# Mutating an antibody Fv against a bacterial ACT domain-containing protein

A lysine on one strand of the target, a bacterial ACT domain-containing protein, supplied the only salt bridge to the starting antibody Fv. The rest of the site was mostly strands bearing hydrophobic residues and asparagines, bordered by a helix. All structures and binding changes described here were computational predictions, not experimental observations.

Target: MEAVISKNMLVLNNMDVPGVIGNLGNILGKHNLNIAGFHLGRVEDGGKAVAIINIDSPPTTEALKELRNTANVINVNSVTL

Starting design: VH: QVKLVQSGAEVKKPGASVKVSCKASGYSFTSHLFAWVRQAPGQGLEWIGEIYLNGDYTNYAQKFQGRATMTADTSTSTVYMELSSLRSEDTAVYYCARWGSSEPPGYVWGQGTTVTVSS VL: DIQMTQSPSSLSASVGDRVTITCQASQDIMFLVNWYQQKPGKAPKLLIYYASNLASGVPSRFSGSGSGTDYTFTISSLQPEDIATYYCQQDFGTPVTFGGGTKVEIK

Backbone model:
Amino acid sequence: MEAVISKNMLVLNNMDVPGVIGNLGNILGKHNLNIAGFHLGRVEDGGKAVAIINIDSPPTTEALKELRNTANVINVNSVTL
Amino acid sequence: QVKLVQSGAEVKKPGASVKVSCKASGYSFTSHLFAWVRQAPGQGLEWIGEIYLNGDYTNYAQKFQGRATMTADTSTSTVYMELSSLRSEDTAVYYCARWGSSEPPGYVWGQGTTVTVSS
Amino acid sequence: DIQMTQSPSSLSASVGDRVTITCQASQDIMFLVNWYQQKPGKAPKLLIYYASNLASGVPSRFSGSGSGTDYTFTISSLQPEDIATYYCQQDFGTPVTFGGGTKVEIK
């Protein structure tokens, strides 16, 4: 068994525009979700990125709905590892 | 139940172009990410590119840059992929695929469109 | 580009056998790997998303695991209807890339 890592992960595909990451952080904070880790994948200047956010607990349906309704967010999935 | 319906098979000569369509139903069309993937006979899967209308975004694999063009018609909820300067190596089944904002990750695939390029 | 090296390219096993297929990514892909089943003449069908999550309606004999660059797909007890080609796919970077496929047959 590998060492236990945060079991909750958000995966977002988002347009890579100014302010999008800050807005995501504000929404997570509003819903009391601590960020344990943050990683970027597919990044192009002015294009699309994938954001991987490890969080301390599963998000509520309300948190997911707010994230999905955010400008420049294409999709959001919550997964348990 | 099929959610992505693609146009019918095509036979083309080398040097021609082909335009494949993919009609989406039952979804918020502009908020989905659509992709095109092809599969040559007996071969694996090869990603061509993706399109996202809400972000005015397209991206093509380097191999297809300059030859593939993706467009969409929101009034008919249809995505198109046009491939120009066809060669025999372009003979393949062409799939459209999508990923919705509220659905599990991964592609949901259309039925495929066979394109045959022969002299 | 992120290269996905899938092995084996083919395998033959008996009904009831445990089948294991692996994919190695050329870089850390942070669990963003999906596994598809494709039967002849059909479009691929999603089985496992994000390394280990079972897609809706998929039998529990299918599973996935792994981390970093190394990922594994397992059929715990092979059934006749599992004859297919299986593909891994990374969703971490563009272009999206697939493993070369593993053709699974019953011997």

Numbering runs sequentially along each chain. Binder residues are marked VH or VL, and unmarked residues belong to the target.

## Round 1

The first mutations were E to D at position 103 of VH, in CDR-H3, and P to Y at position 95 of VL, in CDR-L3. The glutamate had grazed N77, and the proline had no lasting contact. Predicted affinity increased, making this variant the current lead. The contacts were essentially unchanged and did not explain the gain.

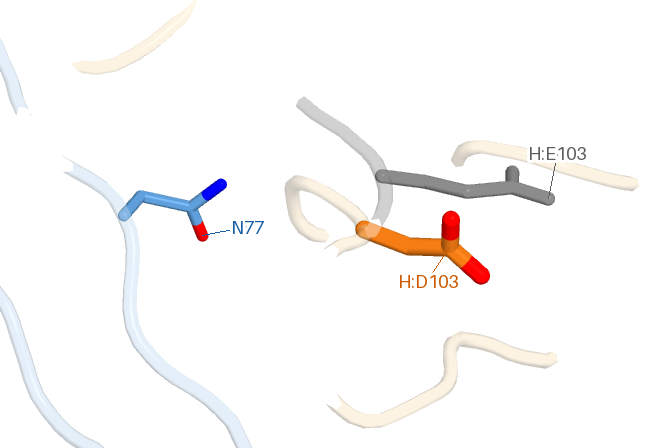
VH E to D at position 103 near N77, with the old side chain gray, the new one orange and target residues blue. Only one of the repeated predictions is pictured each time, with dashes for its possible hydrogen bonds; the description keeps to bonds found in a majority of the models.

## Round 2

VH received S to N at position 101 and S to D at 102; VL received D to L at 91 and G to T at 93. VH S101 had brushed R68, N75 and V76, while the VH S102 backbone bonded to N77. VL D91 had grazed V50, and VL G93 had no steady partner.

The variant was predicted to bind more tightly, and all four mutations were kept. VH N101 packed against R68 and N75 and hydrogen-bonded to R68 and the V76 backbone. VH D102 made no stable contact, and both new VL residues only skimmed V50. The asparagine's longer polar side chain plausibly helped, although it was not tested alone.

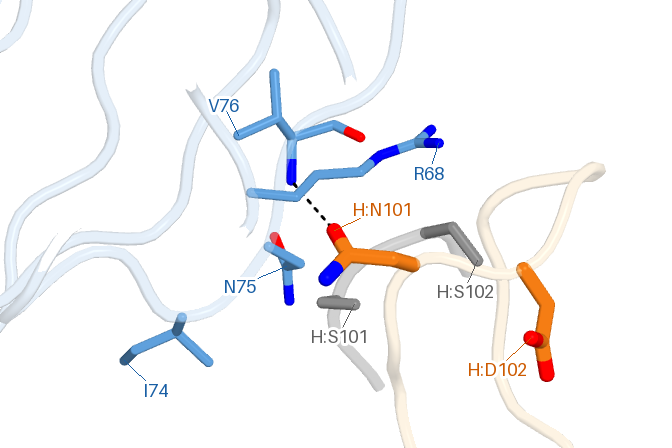
VH S to N at 101 and S to D at 102, with R68, I74, N75 and V76.

## Round 3

W to L at position 99 of VH was paired with L to P at position 32 of VL, in CDR-L1. The tryptophan had rested on N75, and the leucine on V11 and I52.

Predicted affinity increased again, giving a new current lead. VL P32 retained the I52 contact. The backbones of VH L99 and VH G100 bonded to N75 and N77 respectively, VH D102 formed a salt bridge with R68, and VH L33 met N13. Removing the bulky indole may have let CDR-H3 settle against the strand.

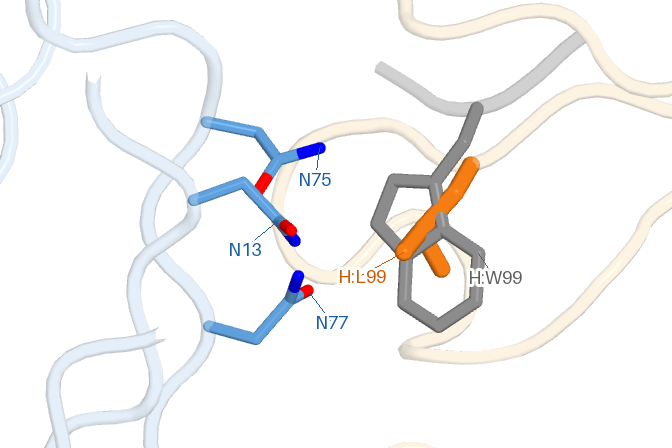
VH W to L at 99, with N13, N75 and N77.

## Round 4

VH received D to M at position 102 and P to Y at 104. Besides bridging to R68, the aspartate had hydrogen-bonded to N77 and S78; the proline had grazed N77.

Predicted affinity decreased sharply. VH M102 lay against L64, K65 and R68, while VH Y104 added little. Nonpolar packing apparently could not replace the salt bridge and S78 bonds, though losing the proline may also have loosened the loop.

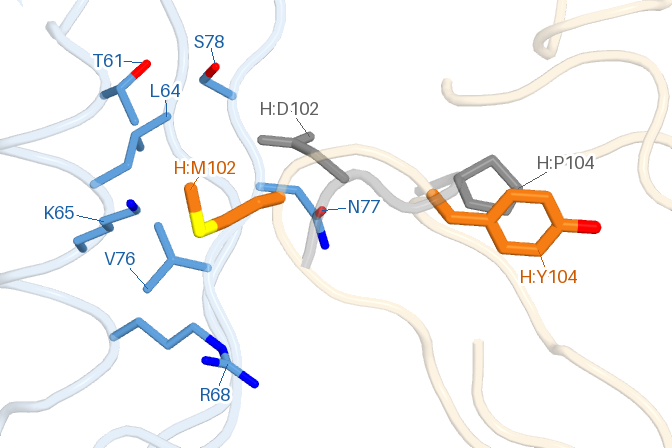
VH D to M at 102 and P to Y at 104, with L64, K65, R68, N77 and S78.

## Round 5

This round combined S to G at position 31 and G to D at 55 in VH with N to R at 53 and T to V at 93 in VL. The original residues had lightly touched I74, M15, V79 to L81, and V50, respectively.

The variant was predicted to bind much more weakly. VH D55 packed against M15, VL R53 bonded to the T80 backbone, and VL V93 reached V43. These peripheral gains seemingly failed to offset lost contacts, including those from VH L33 to N13 and VH L99 to N75.

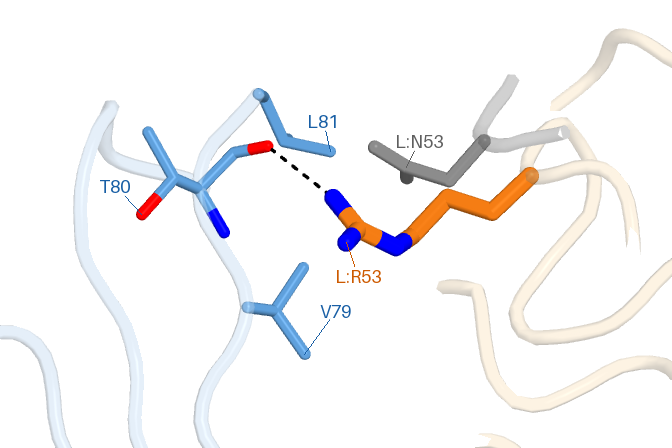
VL N to R at 53, with V79, T80 and L81.

## Round 6

N to S at position 101 of VH accompanied M to F at position 30 of VL. The asparagine had contacted R68, N75 and V76, and the methionine H39 and I52.

A large decrease in predicted affinity followed. VL F30 kept the same partners, but VH S101 held only the V76 bond, and VH D102 lost its bonds to S78. Serine was probably too short to brace the loop.

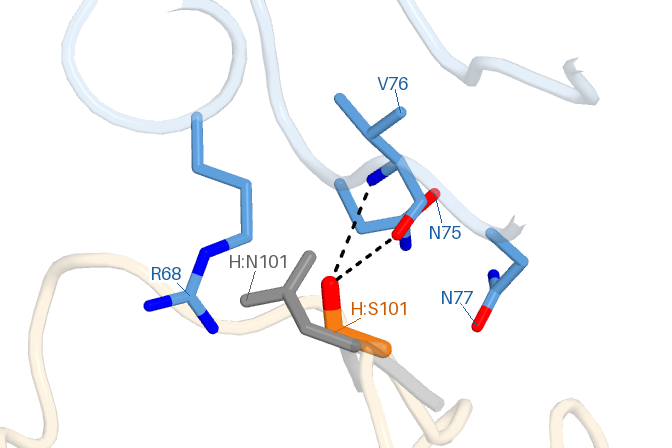
VH N to S at 101, with R68, N75, V76 and N77.

## Round 7

The mutations were E to F at position 50 of VH, in CDR-H2, and Y to L at position 95 of VL. The glutamate had formed the salt bridge with K48, and in the current lead the tyrosine lay against V43.

Predicted affinity decreased steeply, and the complex could not be modelled reliably. Depriving K48 of its counter-charge was a plausible but unconfirmed cause.

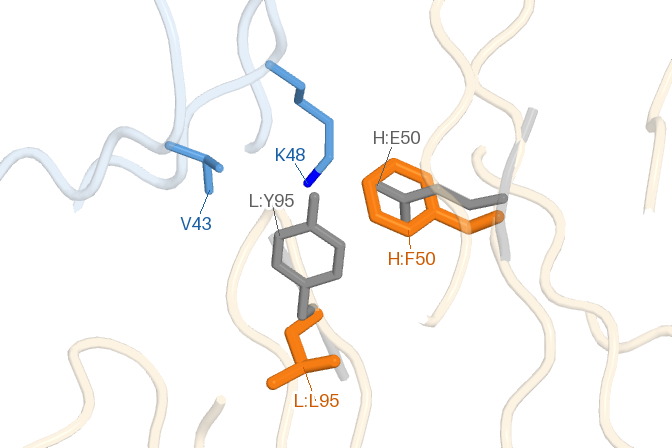
VH E to F at 50 and VL Y to L at 95, overlaid on the earlier pose with V43 and K48.

## Round 8

VH received N to R at position 101, which had contacted R68, N75 and V76, and G to E at 106, which had no steady contact.

This variant was predicted to bind more weakly. VH R101 bonded to the backbones of R68, V73, I74 and V76, and VH D103 gained a salt bridge with R68, while VH E106 found no partner. However, the backbone bonds from VH L99 and VH G100 disappeared, suggesting that the long arginine disturbed the loop's fit.

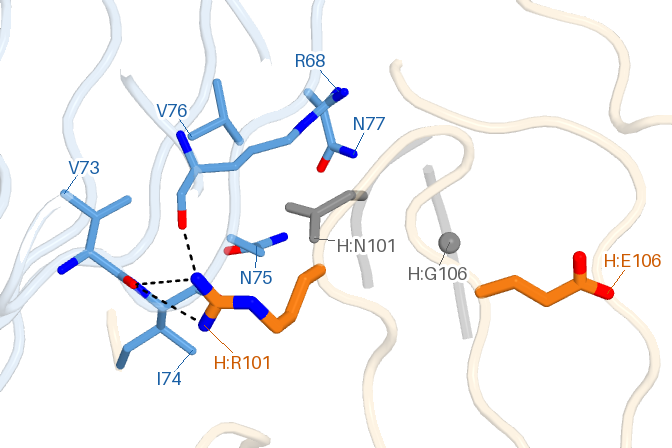
VH N to R at 101 and G to E at 106, with R68 and V73 to N77.

## Round 9

L to P at position 99 of VH was combined with Y to T at framework position 49 of VL. The leucine backbone had bonded to N75, and the tyrosine had brushed V79.

The variant was predicted to bind far more weakly, with no dependable binding geometry. Proline lacks an amide hydrogen and restricts the backbone, so it may have distorted CDR-H3.

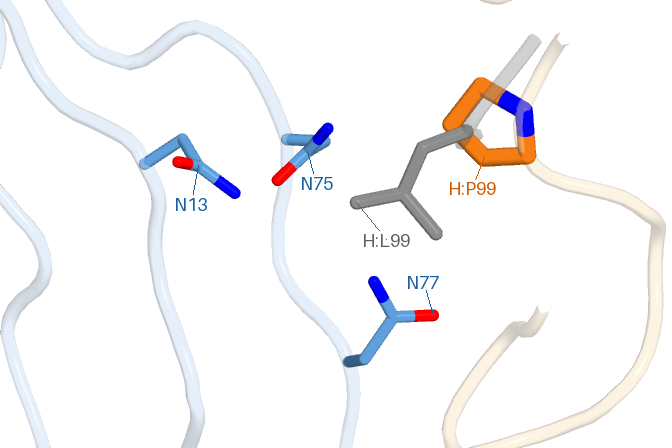
VH L to P at 99, overlaid on the earlier pose with N13, N75 and N77.

## Round 10

VH received Y to I at position 52 and G to A at 100. The tyrosine had packed against I74, and the glycine backbone had bonded to N77.

Predicted affinity decreased substantially. VH I52 still met I74, but VH A100 only skimmed N75 and N77, and VH L99 lost its N75 bond. Even a methyl group may have crowded this close approach.

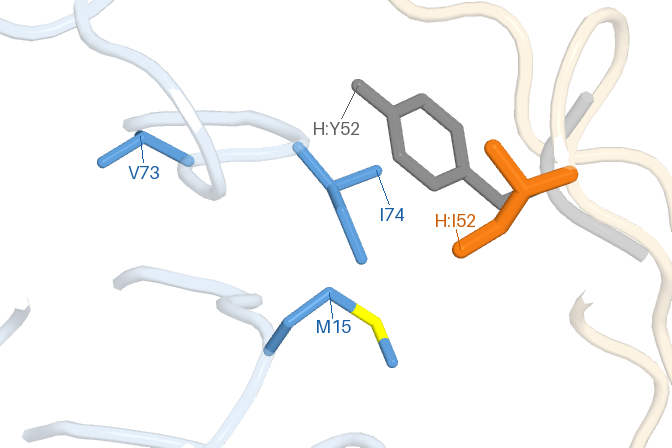
VH Y to I at 52, with M15, V73 and I74.

## Round 11

G to A at position 100 of VH, the residue bonded to N77, was next paired with F to Y at position 92 of VL, which lay against H39 and I52.

Predicted affinity decreased. VL Y92 kept its packing and added a hydrogen bond to H39, but the VH A100 backbone bonded to N75 instead of N77. Both alanine variants lost the same two backbone bonds, pointing to a preference for glycine.

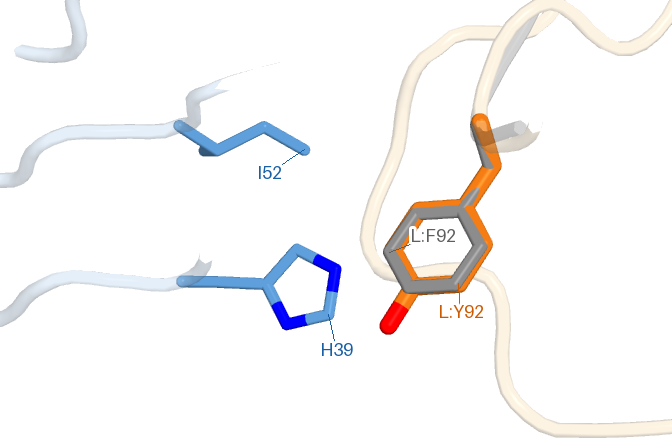
VL F to Y at 92, with H39 and I52.

## Round 12

Two CDR-H2 mutations were made in VH: E to D at position 50 and Y to N at 57. The glutamate had paired with K48, and the tyrosine had covered M15 and K48.

The Fv was predicted to bind much more weakly, and its pose shifted. VH D50 preserved the salt bridge, but VH N57 contacted only M15. Charge alone appeared insufficient; the glutamate's reach, the aromatic cover or both probably mattered.

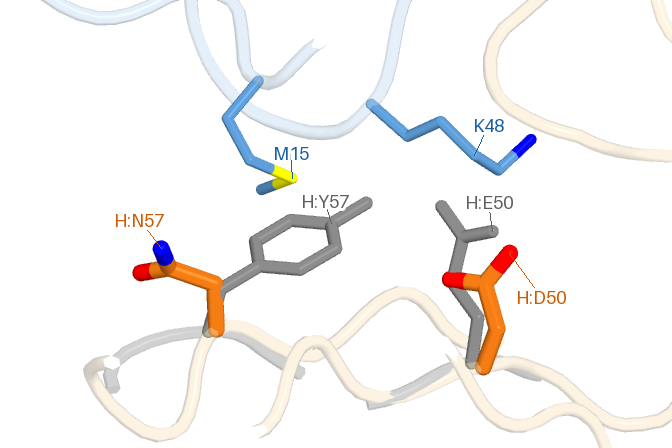
VH Y to N at 57 and E to D at 50, with M15 and K48 and the old binder overlaid on the new pose.

## Round 13

VH received G to L at position 100, N to S at 101 and D to R at 102, a stretch that had engaged R68 and N75 to S78. VL received T to A at 94, which had touched K48.

The decrease in predicted affinity was large. VL A94 contacted V43 and K48, but the three VH positions lost their hydrogen bonds. VH R102 also placed a positive charge beside R68, probably turning attraction into repulsion.

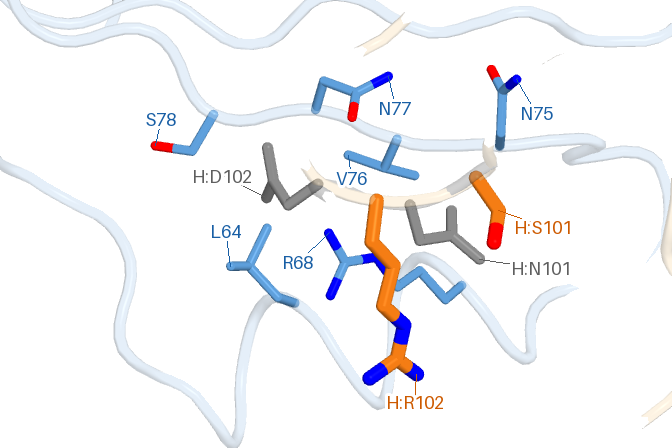
VH D to R at 102 and N to S at 101, with L64, R68 and N75 to S78.

## Round 14

L to F at position 33 of VH, in CDR-H1, accompanied T to V at position 93 of VL. The leucine had packed against N13 and K48, and the threonine had grazed V50.

Predicted affinity decreased markedly. VH F33 met M15, K48 and I74, and VL V93 engaged V43 and K48, but the pose moved and the VH L99 and VH G100 backbone bonds were lost. The ring may have displaced the Fv, although the valine had also featured in the loss in round 5.

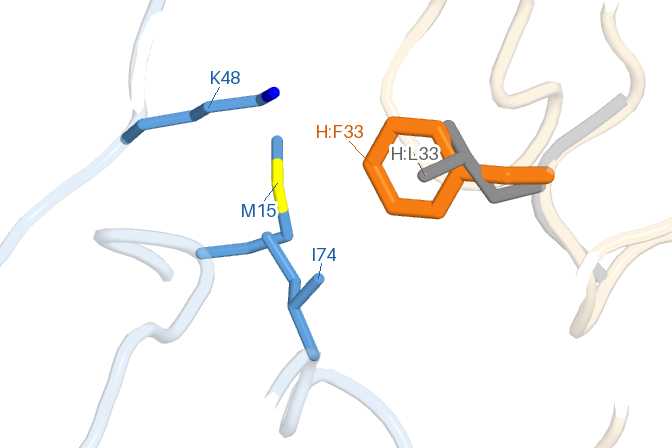
VH L to F at 33, with M15, K48 and I74 and the old binder overlaid on the new pose.

## Round 15

VH received Y to S at position 52, G to D at 100 and N to F at 101; VL received N to Q at 53. The original VH residues had contacted I74, N77, and the R68, N75 and V76 cluster, respectively, while VL N53 had skimmed V79 to L81.

This combination was predicted to bind far more weakly. VH S52 and VH D100 had no steady partners, VH F101 moved onto I74 and N75, and VL Q53 remained marginal. Lost packing and a rearranged CDR-H3 probably both contributed.

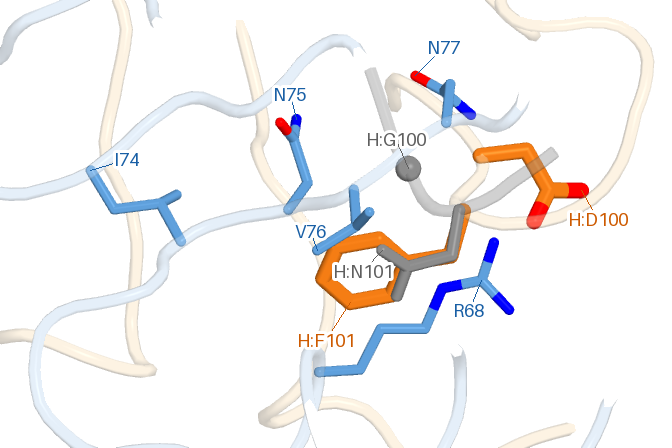
VH N to F at 101 and G to D at 100, with R68 and I74 to N77.

## Round 16

VH received Y to F at position 52, which had packed against I74, and N to Y at 101, which had contacted R68, N75 and V76.

Predicted affinity decreased greatly. VH F52 retained I74, but VH Y101 kept only R68, and the contacts of VH L33 and VH L99 were disrupted. A ring at VH 101 seemed a poor substitute for the compact amide.

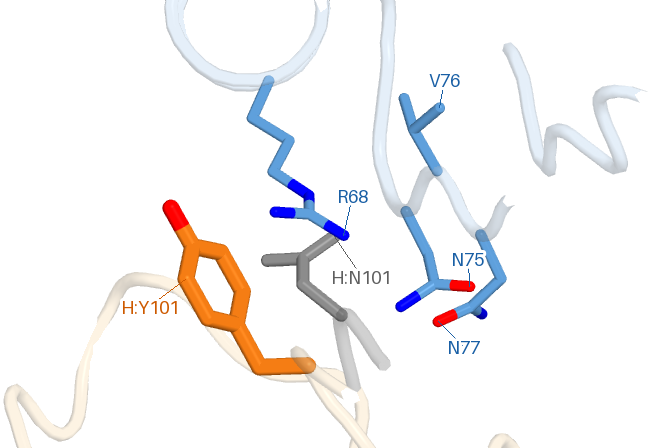
VH N to Y at 101, with R68, N75, V76 and N77.

## The best design

The round 3 variant, carrying all mutations from the first three rounds, was the best overall. It was predicted to bind far more tightly than the starting Fv, with a confidently modelled interface.

Final design: VH: QVKLVQSGAEVKKPGASVKVSCKASGYSFTSHLFAWVRQAPGQGLEWIGEIYLNGDYTNYAQKFQGRATMTADTSTSTVYMELSSLRSEDTAVYYCARLGNDDPPGYVWGQGTTVTVSS VL: DIQMTQSPSSLSASVGDRVTITCQASQDIMFPVNWYQQKPGKAPKLLIYYASNLASGVPSRFSGSGSGTDYTFTISSLQPEDIATYYCQQLFTTYVTFGGGTKVEIK

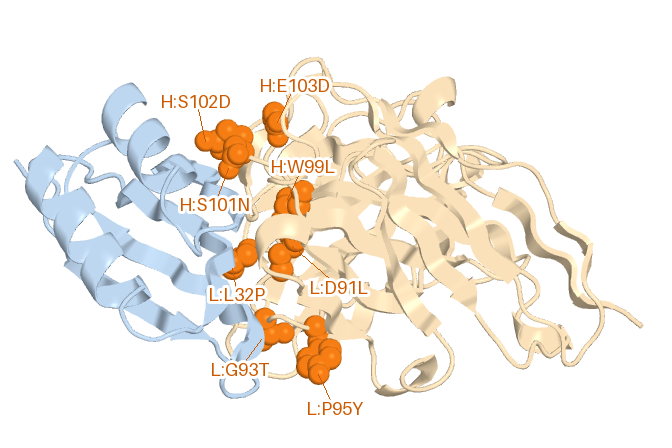
The final complex, with the target pale blue, the binder pale orange and side chains that differ from the start as orange spheres.

## What the target wants from a binder

Because mutations always came in groups, individual preferences remained inferences. The predictions favored a CDR-H3 fitted closely against N75 to S78: leucine at VH 99 and glycine at VH 100 for backbone bonds, a compact amide at VH 101, and aspartate at VH 102 to engage R68 and S78.

Around K48, they favored glutamate at VH 50, leucine at VH 33 and tyrosine at VH 57, with VH Y52 covering I74. Hydrophobic and aromatic residues at VL 30, 31, 32, 50 and 92 covered the patch formed by M9, V11, H39, I52, V79 and L81.

The predictions argued against proline at VH 99, any added side chain at VH 100, serine or bulky residues at VH 101, extra bulk at VH 33, and removing either acid facing K48 or R68. New contacts elsewhere did not compensate when the CDR-H3 hydrogen bonds were disrupted.